Nanobody substitutions against ribosomal protein S18-alanine N-acetyltransferase

The target is ribosomal protein S18-alanine N-acetyltransferase from Megasphaera, possibly a single domain of it: MSVTIRRAVLQDLPDIIAIEEASFSSPWSHQSLRAEFDNRVARYYVLEGDDGTVAAYADLWLIADEGQLANIAVHPSARGLGYGETLLRTAMEALFHDGCRSVFLEVRLSNAAAIALYEKLGYEKTAIRKGYYSQPVEDAYIMNCTKENYRWLSHLL

The starting nanobody, numbered sequentially rather than by an antibody scheme: QVQLQESGGGLVQAGGSLRLSCAASGSTDNIYAMGWYRQAPGKQRELVAAIINGIRIYYANSVKGRFTISRDNAANTVYLQMNSLKPEDTAVYYCNVIIREPGKSPSEYWGQGTQVTVSS

All structures and binding outcomes here come from computed predictions, and none has been measured.

Round 1. The substitution is I to L at position 98, in CDR3. Predicted binding is about the same. Leucine rests against the target's I63 just as isoleucine does, and the binder's P106 picks up a contact with the target's N39. The two side chains are equally large and nonpolar, so this spot seems indifferent to where they branch. The starting design is kept.

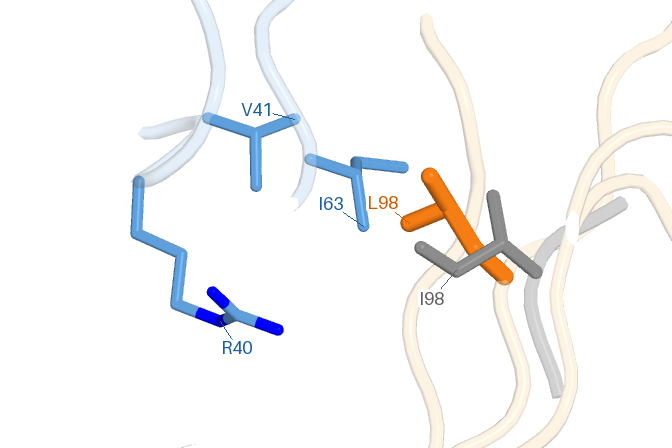
I to L at position 98 with target residues R40, V41 and I63, showing the old side chain in gray, the new one in orange and the target's residues in blue. Only one of the repeated predictions is pictured each time, with dashes for its possible hydrogen bonds; the description keeps to bonds found in a majority of the models.

Round 2. In CDR1, Y to P at position 32 is predicted to weaken binding greatly. The tyrosine lies against the target's W61, I63 and Q68 and hydrogen bonds to Q68. With proline, the complex cannot be modelled with confidence, so there are no new contacts to compare. Losing a broad ring from this largely nonpolar patch is a likely cause, and proline may also distort the loop. Y32 stays.

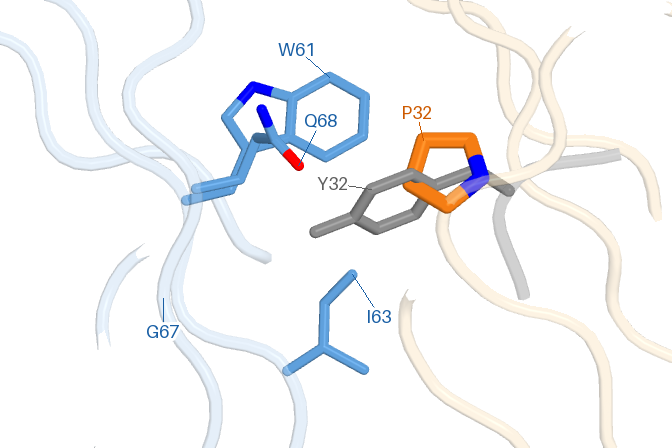
Y to P at position 32, near target residues W61, I63 and Q68.

Round 3. Y to L at position 58, in CDR2, gives a far poorer predicted binder. The tyrosine packs against A64 in a target loop, while the leucine variant has no reliable modelled placement on the target. Leucine is hydrophobic but shorter and not flat, which suggests that nonpolar character alone is not enough here. The substitution is dropped.

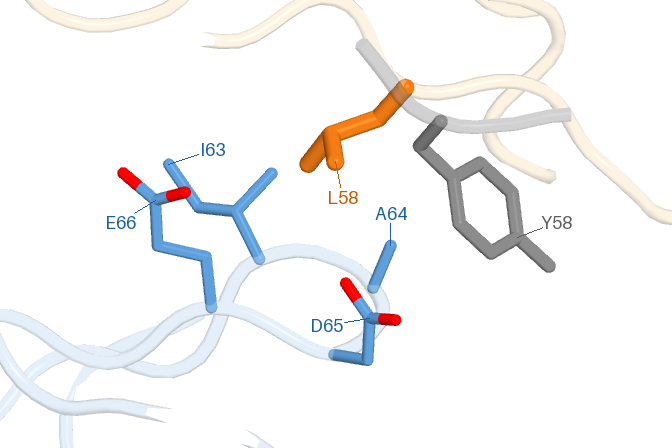
Y to L at position 58, beside the target stretch from I63 to E66.

Round 4. Also in CDR2, I to R at position 52 sharply weakens predicted binding. The isoleucine sits against the target's I63 and E66. Arginine could in principle pair with that glutamate, but no dependable arrangement of the complex emerges. A long, charged side chain may fit badly in a space that suits a compact nonpolar one. The starting design remains the best design so far.

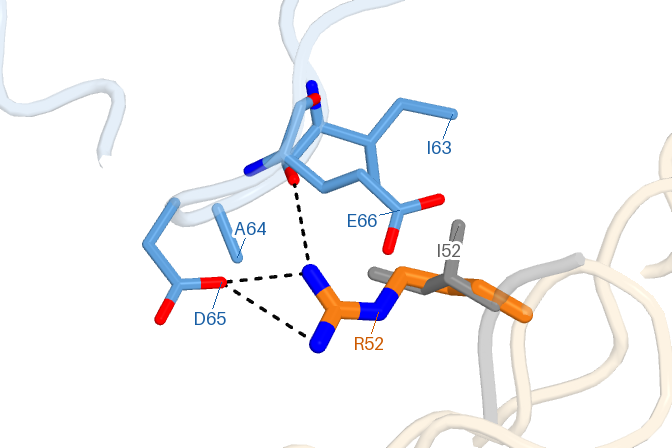
I to R at position 52, with target residues I63, A64, D65 and E66.

Round 5. G to R at position 103, in CDR3, is predicted to strengthen binding. Glycine, having no side chain, only grazes the target's W28. Arginine forms a salt bridge with the target's E20, lies against F24 and W28, and hydrogen bonds to N71 and the backbone of S26. The gain probably comes from filling an unused site that suits the whole side chain, with aromatic rings along its length and an acid and other hydrogen bond acceptors for its charged tip. R103 is carried forward.

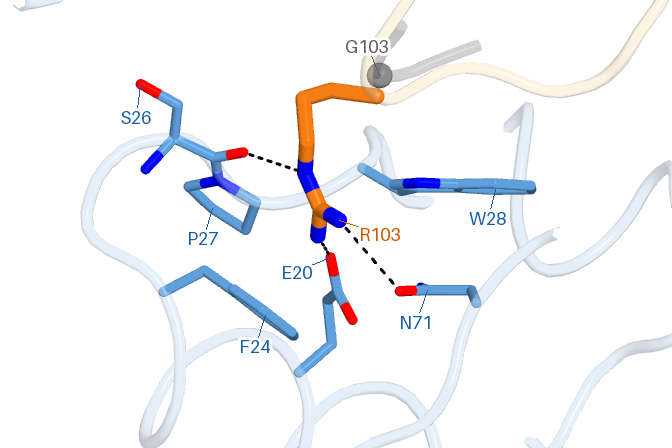
G to R at position 103, among target residues E20, F24, S26, W28 and N71.

Round 6. With P to D at position 106, in CDR3, the design is a poorer predicted binder. The proline packs against the target's W61. Aspartate keeps that contact and adds a hydrogen bond to the target's N39, but it places a negative charge near the target's E36. The binder's R100 gains contact with the target's A70, while the binder's S105 loses its backbone hydrogen bond to the target's S32. Charge repulsion and a less rigid loop plausibly outweigh the additions. P106 is retained.

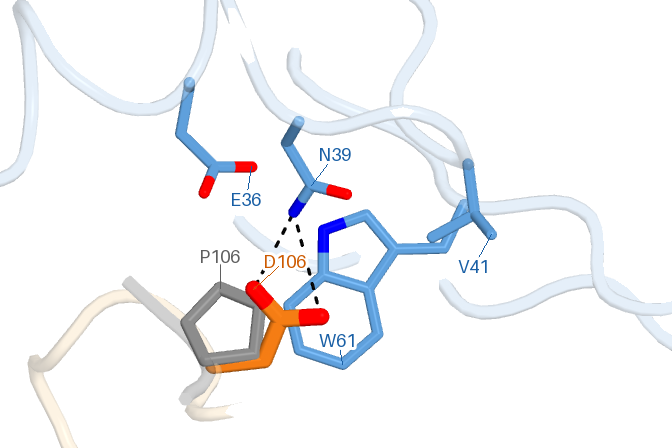
P to D at position 106, with target residues E36, N39 and W61.

Round 7. Two substitutions enter together, A to P at position 33 in CDR1 and R to K at position 56 in CDR2. The pair is predicted to weaken binding. Proline packs against the target's I63, which alanine hardly reaches, and lysine forms salt bridges with the target's D65 and E66, where arginine only rests against E66. These look favorable, but the binder's Y32 loses its hydrogen bond to the target's Q68, its I52 loses contact with I63, and its S105 loses the backbone bond to the target's S32. Those losses may account for the result, though neither substitution can be singled out. Both are discarded.

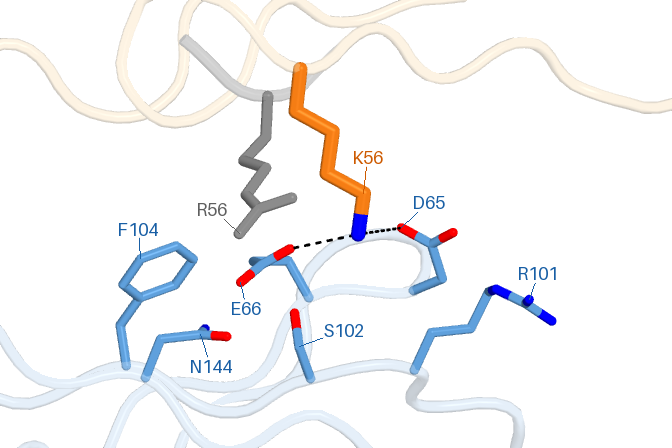
R to K at position 56, with target residues including D65, E66, R101 and F104.

Round 8. Y to F at position 58, in CDR2, leaves predicted binding essentially unchanged. Both rings lie against the target's A64 and D65, although in the variant the binder's Y32 slips off the target's W61. Set beside the leucine in round 3, this suggests that the aromatic ring matters at position 58 and the hydroxyl is dispensable. The round 5 design is still the best design so far.

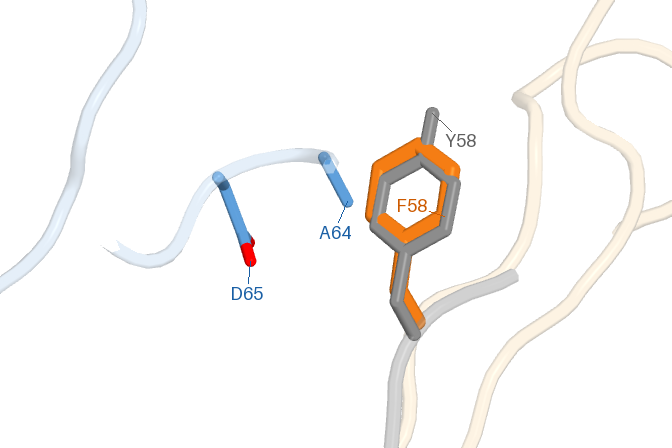
Y to F at position 58, next to target residues A64 and D65.

Round 9. N to D at position 53, in CDR2, makes a much better predicted binder. The asparagine packs against the target's F104, whereas aspartate forms a salt bridge with the target's R129. Hydrogen bonds also appear from the binder's R100 to the target's Q68 and from the binder's S105 to the target's E36, while the binder's Y32 gives up packing on W61 and Q68. Since the side chain is nearly the same size, the benefit most likely comes from setting a negative charge opposite the arginine. D53 joins R103 in the best design so far.

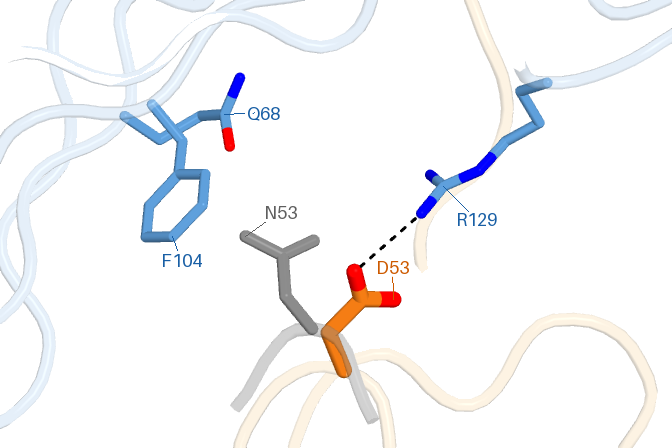
N to D at position 53, with target residues Q68, F104 and R129.

Round 10. Y to F at position 58, now made with D53 present, has no clear effect on predicted binding. Phenylalanine covers the target's A64 and D65 as tyrosine does, and no other contacts shift. The ring again appears sufficient without its hydroxyl. The round 9 design is kept.

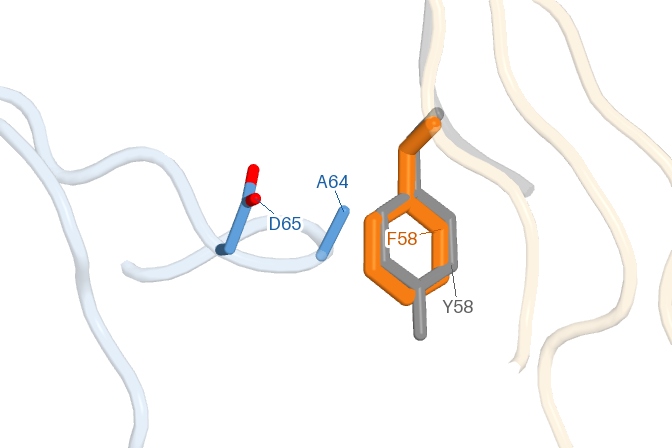
Y to F at position 58, shown with the target's A64 and D65.

Round 11. After K to Q at position 104, in CDR3, predicted binding holds about level. Lysine and glutamine both only brush the target's W28, S32 and W61. With so little contact, the positive charge at this position seems to contribute little. The binder keeps K104.

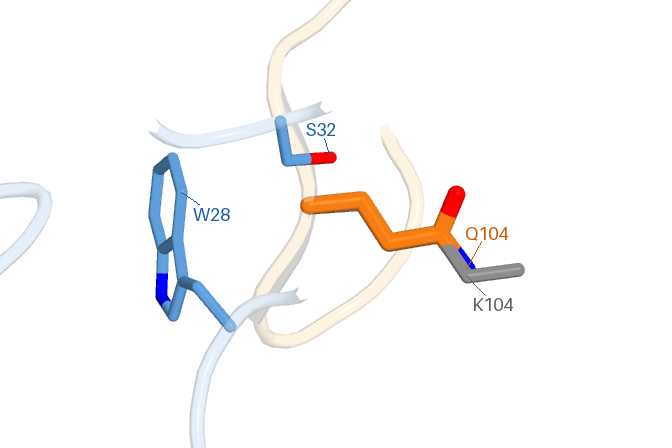
K to Q at position 104, near target residues W28 and S32.

Round 12. A to V at position 33, in CDR1, is combined with Y to F at position 58, in CDR2. Together they are predicted to strengthen binding. Alanine has no consistent contact with the target, while valine reaches the target's I63, and F58 keeps the tyrosine's contacts with A64 and D65. The binder's Y32 returns to the target's W61, its I52 and I98 ease away from I63, and its P106 leaves the target's N39. The change at position 58 alone makes no clear difference to the same design in round 10, so valine is the likely source of the gain, perhaps because its branched nonpolar side chain fits well against I63. Both substitutions are carried forward.

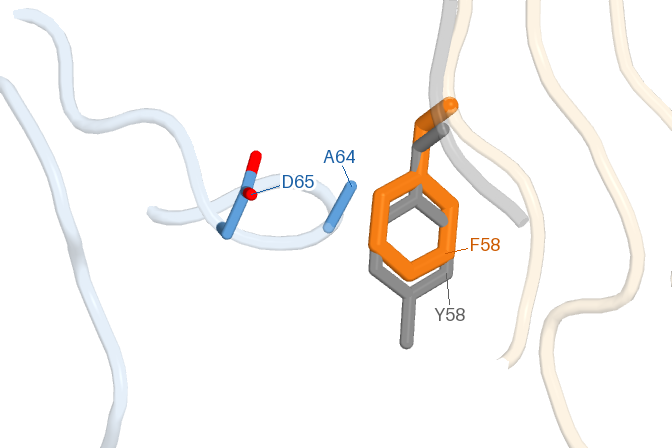
Y to F at position 58, as made in round 12, with target residues A64 and D65.

Round 13. I to L at position 98, in CDR3, is neither a better nor a poorer predicted binder by any clear margin. The isoleucine now only skims the target's I63. Leucine restores that packing, and the binder's P106 regains contact with the target's N39. The added contacts bring no evident benefit, possibly because the binder's Y32 and V33 already cover I63. I98 stays.

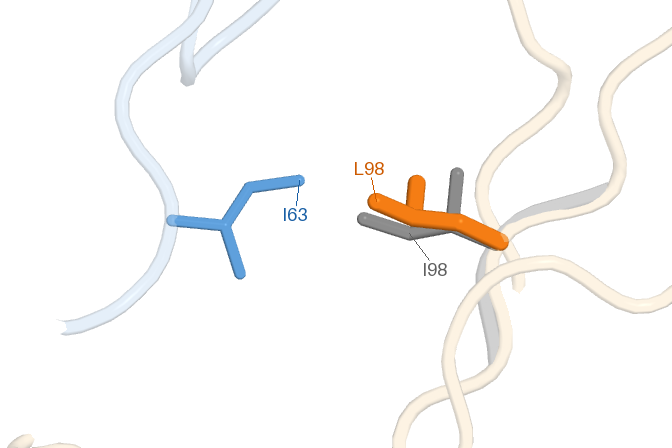
I to L at position 98, beside the target's I63.

Round 14. Y to E at position 32, in CDR1, is predicted to weaken binding. The tyrosine packs against the target's W61 and I63. Glutamate gives up that packing and hydrogen bonds to the target's Q68, but its charge sits close to the target's E66. The binder's R56 also loses contact with E66. The hydrogen bond apparently cannot make up for the missing ring and the nearby like charge. The substitution is set aside.

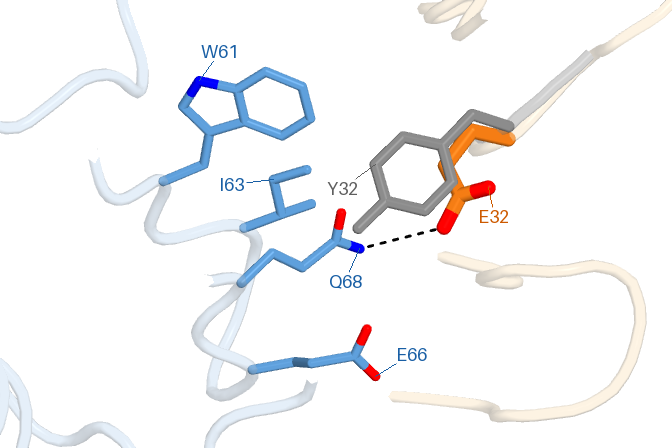
Y to E at position 32, with target residues W61, I63, E66 and Q68.

Round 15. At the same CDR1 site, Y to S at position 32 gives a much poorer predicted binder. Serine loses the tyrosine's packing on the target's W61 and I63 and scarcely reaches Q68. The binder's I98 moves onto I63, but its R56 leaves the target's F104 and its S105 loses the backbone bond to the target's S32. Serine is uncharged and still fares badly, so the loss of the aromatic ring is the simplest explanation shared by proline, glutamate and serine. Y32 is retained.

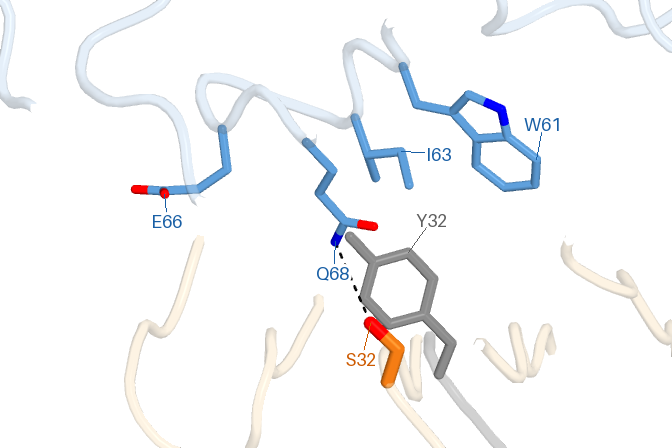
Y to S at position 32, with target residues W61, I63, E66 and Q68.

Round 16. S to D at position 105, in CDR3, is predicted to weaken binding substantially. The serine nestles against S32 and E36 on a target helix, hydrogen bonding to E36 and, through the backbone, to S32. Aspartate packs against the target's W28 and S32 and makes a hydrogen bond to S32, but the backbone bond and all contact with E36 disappear. A serine hydroxyl can donate a hydrogen bond to glutamate, whereas a charged aspartate cannot and would tend to be repelled, which probably explains the drop. S105 stays.

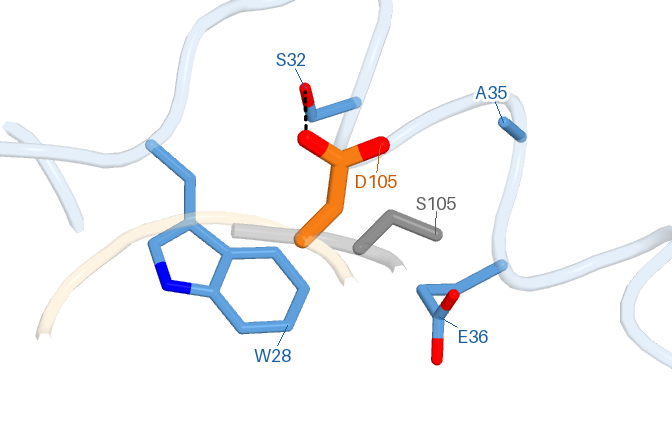
S to D at position 105, with target residues W28, S32, A35 and E36.

Round 17. E to Q at position 108, in CDR3, yields a far poorer predicted binder. The glutamate forms a salt bridge with the target's R40, while glutamine hydrogen bonds to the target's N39 instead. The binder's S105 shifts too, trading its bond to E36 and its backbone bond to the target's S32 for packing on W28 and a different hydrogen bond to S32. Glutamine is almost the same shape as glutamate, so the charge seems to be what counts, and it may help hold this end of the loop in place. E108 is kept.

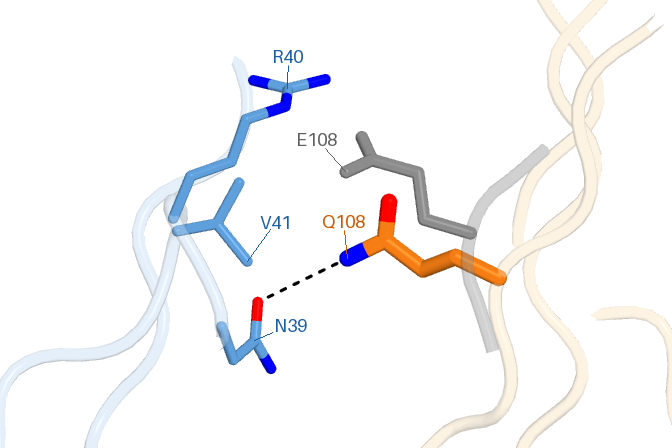
E to Q at position 108, with target residues N39, R40 and V41.

The best design overall is the one from round 12, which carries A to V at position 33, N to D at position 53, Y to F at position 58 and G to R at position 103. It is a far better predicted binder than the starting design, and its interface is modelled with confidence.

Final sequence: QVQLQESGGGLVQAGGSLRLSCAASGSTDNIYVMGWYRQAPGKQRELVAAIIDGIRIFYANSVKGRFTISRDNAANTVYLQMNSLKPEDTAVYYCNVIIREPRKSPSEYWGQGTQVTVSS

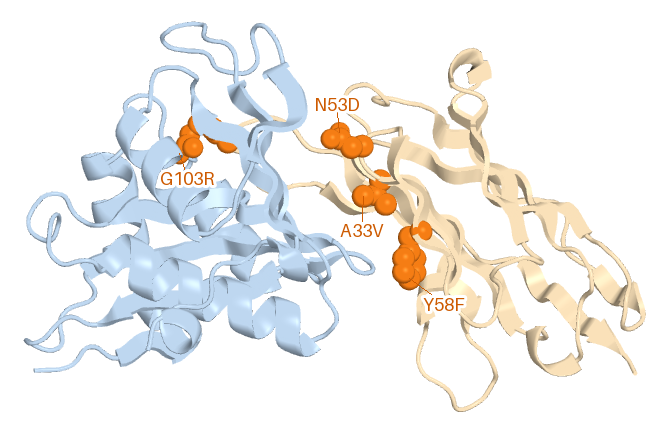
The whole final complex, with the target in pale blue, the binder in pale orange and the side chains that differ from the start as orange spheres.

For this target, the predictions favor nonpolar cover over W61, I63 and A64. On the binder, that means a large ring such as tyrosine at position 32, valine at 33, a compact hydrophobic residue such as isoleucine at 52, and tyrosine or phenylalanine at 58. Around this patch they favor matched charges: binder D53 against target R129, binder R103 against target E20 and alongside F24 and W28, and binder E108 against target R40. Along the target helix bearing S32 and E36, they favor the binder's small hydrogen bond donor S105, followed by P106 against the target's W61.

The final model also pairs binder R100 with target E106 and binder R56 with target E66, rests binder P102 on target Y132, and places the framework's Y37 and W110 at target R40 and its L47 at A64, though none of these is tested on its own. Binder position 98 accepts isoleucine or leucine, and position 104 accepts lysine or glutamine. The predictions argue against removing the rings at binder positions 32 and 58, putting arginine at 52, neutralizing 108, or placing an acid at 32, 105 or 106, close to the target's own E66 and E36.